# Side-chain recognition between a minibinder and a YokE-like PH domain

The target was a YokE-like PH domain-containing protein from Bacilli.

Target sequence: MDFKDLKTKIRRECNAEIYDNKLLKAIATKVKSSDIIISAFDCCDNDNNLCLVVVTKSKMIIATNQFFKSAKISMISLNNITDIKLKKGLFKQSLIVSNIRKDRVFYKISQKAQLNSLISMI

Starting minibinder: MFEGMTLAELLKAALALSSIFMNLVNAAKETGSSETKEELYEAIDRVMDLREQVEEEGRKVLAQ

The two are predicted to dock like this:
């Protein structure tokens, strides 16, 4: 879909505002109009790369920024996610998304209300 | 505007602009004032435009 349509769809379906047009364009290549978006947020990965995470009813789609090239896309079926937890430290919050093989860790999550909704739904 | 910069200088600019972007987004989410939010949205737009210019110049340098 067009990335402007995806931005509107995210706002309408999960009340989230996403500003990173590069990462929106990347996610828009993987989202259909028939998908239902349950959560979306900006964050960073372990290497401090900007990320956009969009969760539909069936999958988690992760766009990771790469300077001077197209964003890297990862897609994870929700059926393959074994755990999602929020680790609160004294100085930072991290989201840990686990499958059988590995954990993915995200920092600097822009919309904490989206996290609480996501964790309660999975 | 970024013509003549080295790849290292462009990477520094891209990193700085990405940090500023996240700070502005977080500030826009935390503020209660609609006037301040509008100023932050305008700043976000300007930062995104600068980031696109840095990205384009970096792609040109890499293609050479």
């Amino acid at each position: 879909m067009d990335f402007k349509d995806l931005k509107t769809k995210i706002r309408r379906e999960c009340n989230a505002e996403i500003y990173d047009n590069k990462l929106l364009k990347a996610i828009a290549t993987k989202v259909k109009s028939s998908d239902i978006i349950i959560s979306a947020f900006d964050c960073c990965d372990n290497d401090n790369n900007l990320c956009l995470v969009v969760v539909t009813k069936s999958k988690m789609i992760i766009a990771t920024n790469q300077f001077f090239k197209s964003a890297k896309i990862s897609m994870i079926s929700l059926n393959n996610i074994t755990d999602i937890k929020l680790k609160k430290g004294l100085f930072k919050q991290s989201l840990i998304v686990s499958n059988i093989r590995k954990d993915r860790v995200f920092y600097k999550i822009s919309q904490k209300a989206q996290l609480n909704s996501l964790i309660s739904m999975i | 505007m970024f013509e003549g910069m080295t790849l290292a200088e462009l990477l520094k600019a891209a990193l700085a602009l990405s940090s500023i972007f996240m700070n502005l987004v977080n500030a826009a989410k935390e503020t209660g004032s609609s006037e301040t939010k509008e100023e932050l949205y305008e700043a976000i737009d300007r930062v995104m435009d600068l980031r696109e210019q840095v990205e384009e110049e970096g792609r040109k340098v890499l293609a050479q």

All structures and effects on binding were computational predictions, and none was measured.

## The target's F67–F68 loop

The short version for L10F: binding was predicted to be worse than in the starting design, which served as the current lead. L10, in the binder's first helix, had rested against F68 in a target loop. With phenylalanine there, the binder could not be placed reliably, so the new contacts were unknown. A rigid ring may have fitted poorly where leucine had sat.

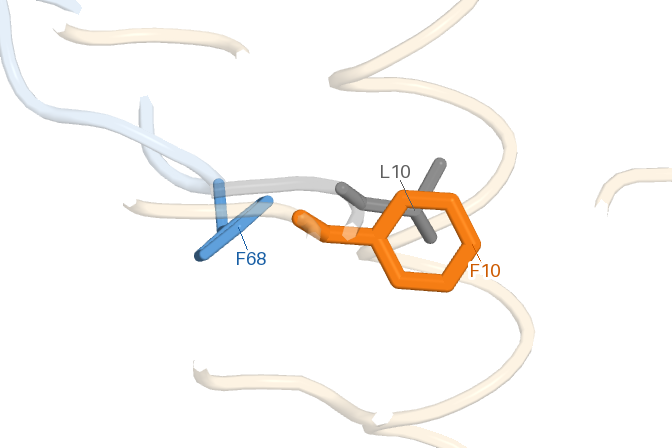
Binder replacement L10F beside target F68, with the old side chain in gray, the new one in orange and the target in blue. These views use one predicted model apiece and draw its polar contacts as dashes; a bond that most other predictions lack is treated as absent in the text.

By the model's reckoning, the L10H+R59T mutant was a weaker binder than the current lead. Binder L10 and R59 had approached target F68 from the first and second helices, respectively, and the mutant gave no trustworthy complex. Histidine is more polar than leucine and threonine much shorter than arginine, so either could have left the target's ring less well covered.

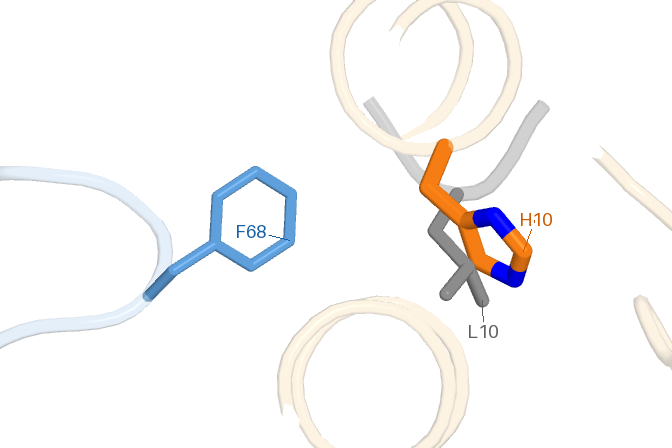
Binder replacement L10H beside target F68.

Once E55M+R59Q was introduced, the predicted interaction persisted essentially unaltered, and the pair was not kept. E55, in the binder's second helix, had formed a salt bridge with target K22, hydrogen-bonded to the backbone of target F68 and lain against both F67 and F68. Methionine retained only the packing, while binder Q59 still touched target F68.

Elsewhere, binder R51 and M48 parted from target D20, and binder M22 exchanged target D42 for C44. Binder L11 reached target F68, and binder K29 reached target S110. The added packing may have offset the lost polar bonds.

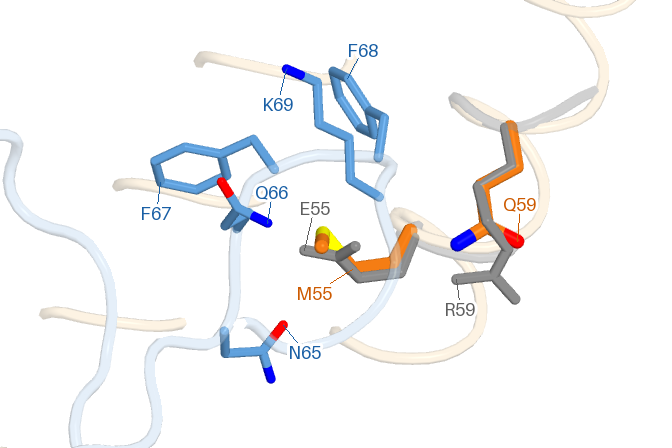
Binder replacements E55M+R59Q near target N65 through K69, with the old binder laid onto the new pose.

For E55W, the expectation was worse binding than the current lead's. No dependable arrangement of the two proteins emerged. Tryptophan could not reproduce glutamate's salt bridge with target K22, but methionine had lacked that charge too, so the bulk of the indole was the more plausible difficulty.

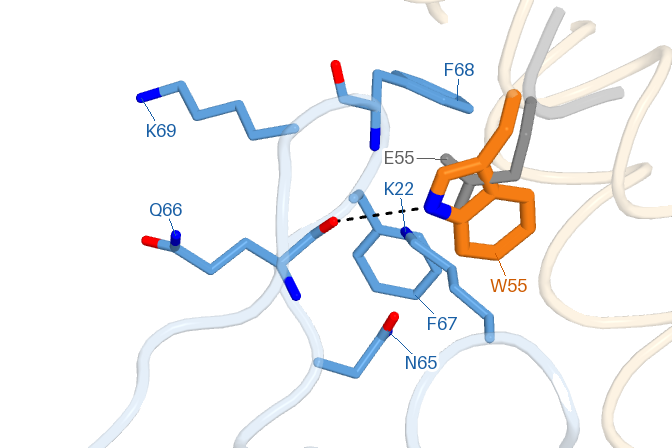
Binder replacement E55W with target K22 and N65 through K69.

The model rated A14G about as good a binder as the current lead, although it could not settle how the mutant sat on the target. A14, in the binder's first helix, had touched target F67, and glycine removed its methyl group. The tie was only tentative evidence that this contact was dispensable, and alanine stayed.

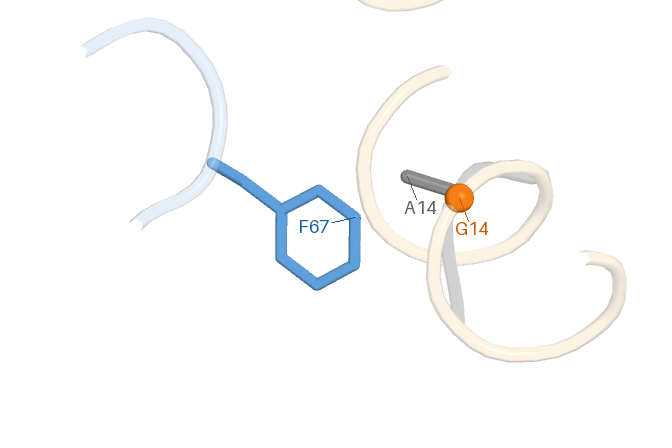
Binder replacement A14G beside target F67.

Once E55D was introduced, the predicted interaction strengthened greatly, and this mutant became the current lead. Aspartate preserved the salt bridge with target K22 and the hydrogen bond to the backbone of target F68, while giving up glutamate's packing against F67 and F68. Binder M48 also gained contact with target N21.

The same polar bonds were thus made by a side chain one methylene shorter. A reasonable inference was that aspartate suited the spacing better, or had less flexibility to lose on binding.

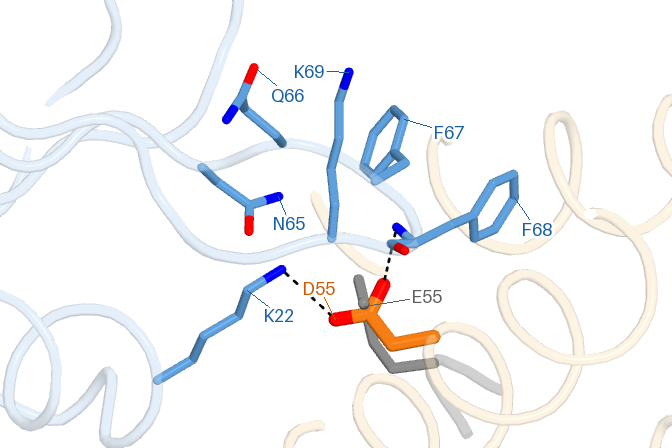
Binder replacement E55D with target K22 and N65 through K69.

The short version for L11A, made on the E55D background: worse predicted binding. L11, in the binder's first helix, had leaned on target F67, whereas alanine touched F68 instead. A hydrogen bond from binder K29 to the backbone of target E17 did not make up the difference. Leucine's reach was probably needed to cover the target's F67 ring.

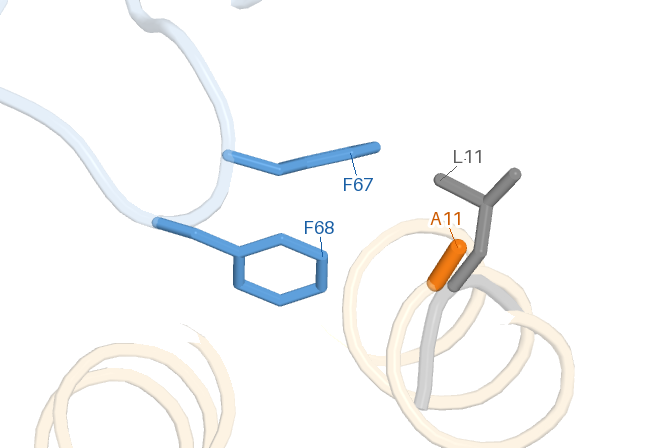
Binder replacement L11A beside target F67 and F68.

By the model's reckoning, L10V+N26F was a far weaker binder than the current lead. Binder V10 still met target F68, but the packing around that ring changed, as binder L11 and A14 joined it and L7 withdrew. Farther along the first helix, binder N26 had only grazed target K108, I109 and S110, and phenylalanine found no consistent partner. Valine's poor helix propensity or an unburied aromatic ring might have contributed, but neither replacement was tested alone.

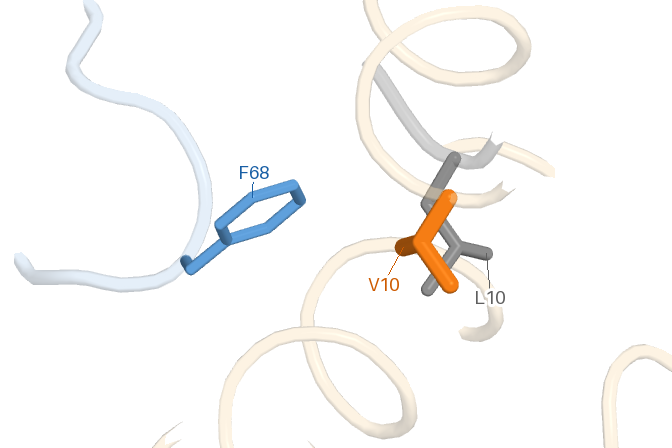
Binder replacement L10V beside target F68.

## The surface around target Y19 and D20

With Y41E in place, the modelled interaction strengthened, and the replacement joined E55D in the current lead. Y41, in the binder's second helix, had simply lain against Y19 in a target loop. Glutamate maintained that contact and added a hydrogen bond to the same residue. Binder K29 also bonded to the backbone of target E17, and binder D55 gained packing against target F68. A carboxylate is a good acceptor for a tyrosine hydroxyl, which offered a likely explanation for the gain.

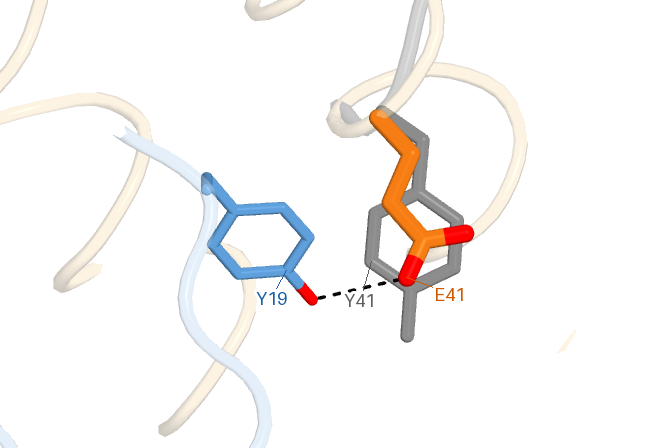
Binder replacement Y41E beside target Y19.

For M48N, the prediction was little or no change in binding, and methionine was retained. M48, in the binder's second helix, had contacted target D20 and N21. Asparagine stayed against target N21 and hydrogen-bonded to the backbone of Y19. Meanwhile, binder F21 lost target L50, and binder M22 lost target C43. The new polar bond appeared roughly to balance the packing surrendered.

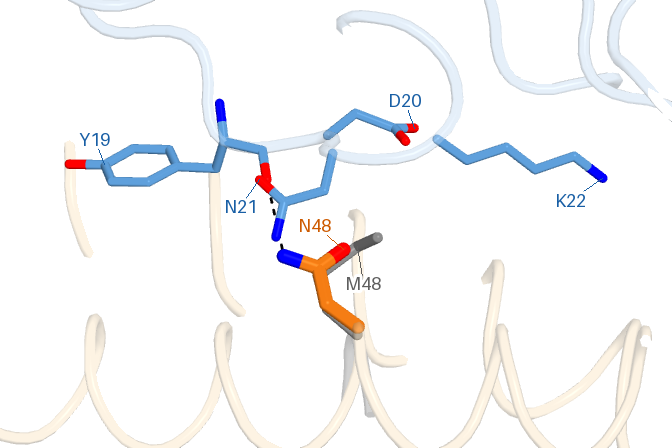
Binder replacement M48N with target Y19, D20, N21 and K22.

The model judged F21H a far weaker binder than the current lead. F21, in the binder's first helix, had spanned target Y19, D20 and the strand residue L50. Histidine held on to D20 and L50 but no longer met Y19. Binder R51 also lost its salt bridge with target D20 and came against target F67. The smaller, more polar ring probably filled this site less well, disturbing the charged pair nearby.

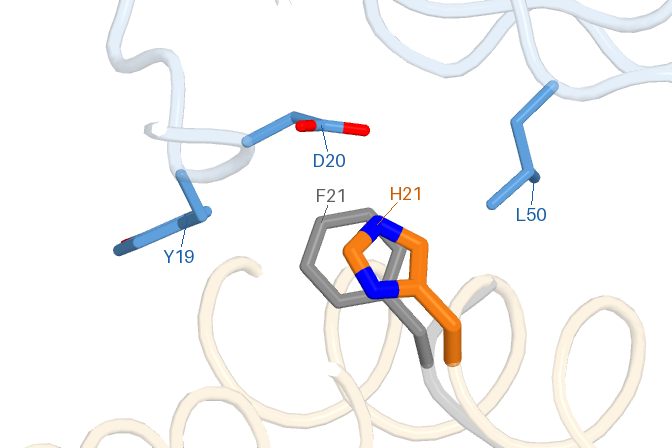
Binder replacement F21H among target Y19, D20 and L50.

Once K29H+M48N was introduced, the predicted interaction weakened sharply. K29, in the binder's first helix, had hydrogen-bonded to the backbone of target E17 and lain along E17, Y19 and Q111. Histidine engaged only target Y19, through packing and a hydrogen bond. Binder N48 bonded to the backbones of target Y19 and N21 and rested against N21.

The whole binder also shifted. Its L7 and L10 left target F68, its L11 moved from target F67 to F68, and its K12 met both rings. The new hydrogen bonds may have favored a placement that spoiled the hydrophobic packing. Since M48N alone had been neutral, suspicion fell on K29H or on the combination.

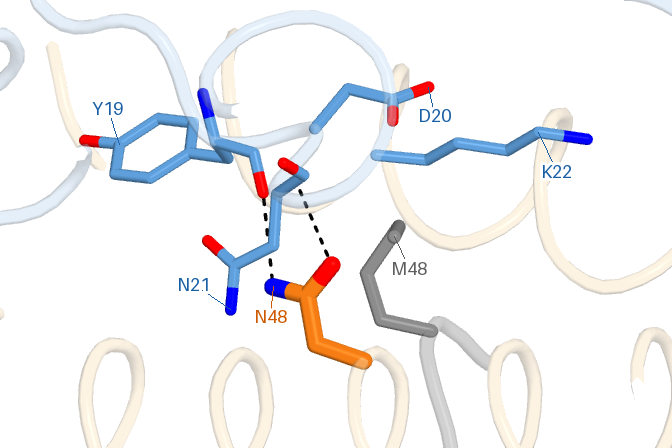
Binder replacement M48N with target Y19 through K22.

## The flanks at target F68 and K108–Q111

The short version for R59E: no appreciable change in predicted binding, so the current lead stood. Glutamate lay against target F68 as the binder's arginine had. Tolerance of a charge reversal suggested that this contact relied on the aliphatic stem common to both side chains.

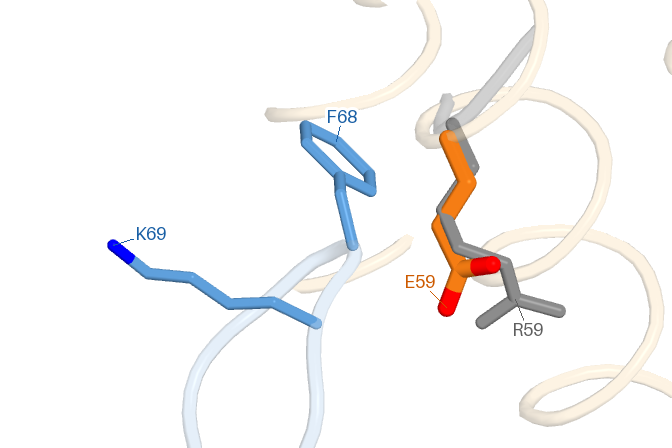
Binder replacement R59E beside target F68 and K69.

By the model's reckoning, N26H+K29H was a stronger binder than the current lead, and both replacements were carried forward. Binder N26 had made only glancing contact with target S110. Histidine settled against target K108 and S110 and hydrogen-bonded to the K108 backbone. Binder H29 lost lysine's hydrogen bond to target E17, but kept contact with E17, Y19 and Q111 and added S110. Binder A28 also reached target Y19.

An imidazole offers both a flat packing surface and polar nitrogens, which may explain why H26 engaged this loop when phenylalanine had not. Neither histidine could be credited alone, however, and K29H had fared very differently alongside M48N.

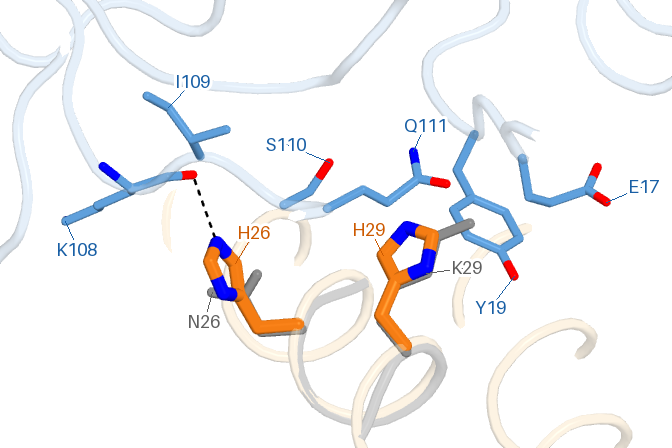
Binder replacements N26H+K29H with target E17, Y19 and K108 through Q111.

When R59E was introduced into this new lead, the computed interaction again persisted much as before. Either side chain touched target F68, reinforcing the inference that charge mattered little here. Arginine was kept.

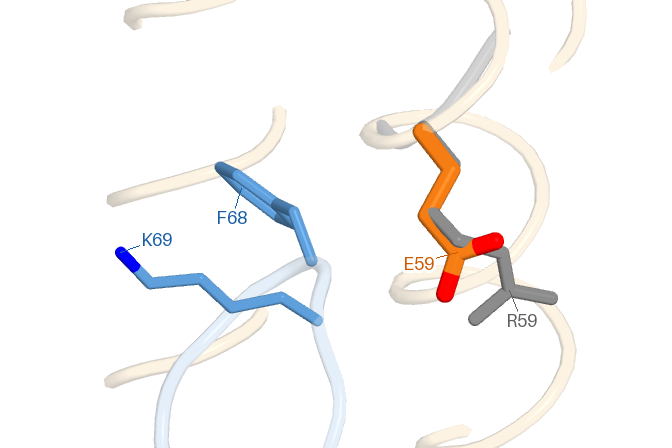
Binder replacement R59E with target F68 and K69.

For G58P+R59G, the forecast was much worse binding than the current lead's. In the binder's second helix, G58 had just brushed target F68, while R59 had rested against it. The mutant's placement was too uncertain for contacts to be read. Proline interrupts helical hydrogen bonding and glycine loosens the backbone, so together they may have unsettled the helix, besides removing a contacting side chain.

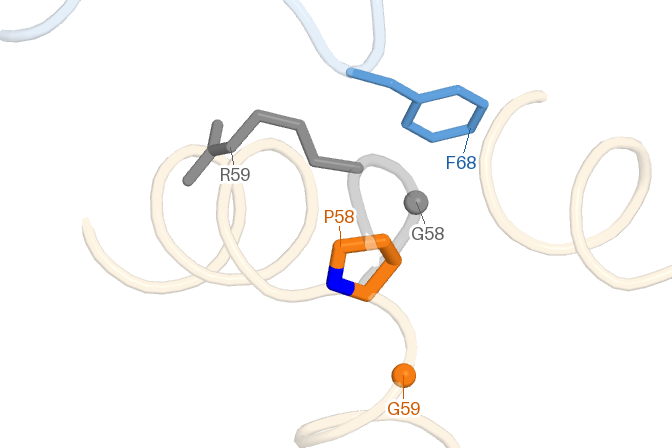
Binder replacements G58P+R59G near target F68, with the mutant laid onto the earlier design's pose.

The model rated L7Y a weaker binder than the current lead. Tyrosine, in the binder's first helix, still met target F68, and the changes in contacts lay elsewhere. Binder M48 left target D20 and N21 for L50. Binder R51 traded its salt bridge with target D20 for hydrogen bonds to the side chain and backbone of target N65. Accommodating the larger ring may have drawn the second helix away from its partners.

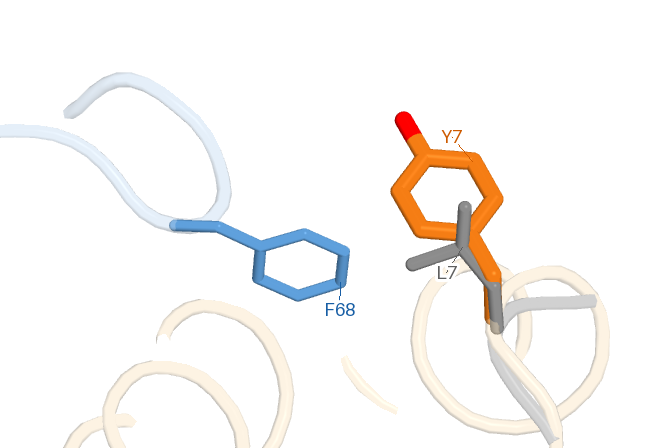
Binder replacement L7Y beside target F68, with the old binder laid onto the new pose.

## The interface as a whole

The best design carried N26H+K29H+Y41E+E55D. Its interface was modelled with confidence, and it was predicted to bind far better than the starting minibinder.

Best design: MFEGMTLAELLKAALALSSIFMNLVHAAHETGSSETKEELEEAIDRVMDLREQVDEEGRKVLAQ

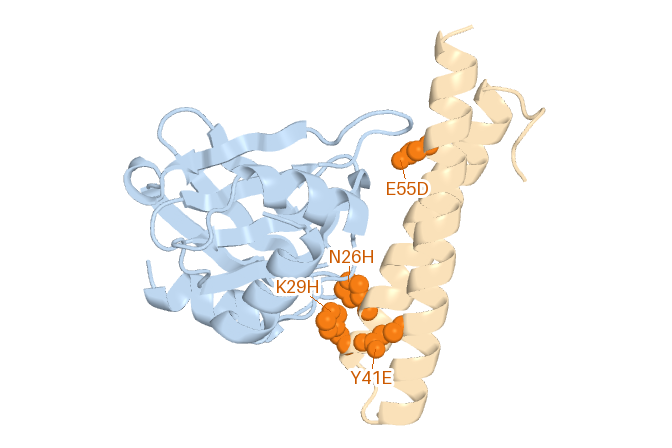
The whole final complex, with the target in pale blue, the binder in pale orange and the side chains of N26H+K29H+Y41E+E55D as orange spheres.

Around target F67 and F68, the predictions favored an aliphatic surface, supplied by binder L7, L10, L11, A14, L15 and L62. Beside it, they preferred a short acid at binder position 55, linking target K22 and the F68 backbone. Binder position 59 accepted a long side chain of either charge.

Around target Y19 and D20, they favored binder F21 for packing and E41 for hydrogen bonding, with binder R51 paired to target D20. Binder M22 covered target D42 through C44, and position 48 accepted methionine or, as a lone replacement, asparagine. Toward target K108 through Q111, the preference was for histidines at binder positions 26 and 29 together.

The predictions argued against tyrosine at binder position 7, phenylalanine at 10, alanine at 11, histidine at 21 and tryptophan at 55. They also disfavored the pairs L10H+R59T, L10V+N26F and K29H+M48N, as well as helix-breaking replacements at binder positions 58 and 59.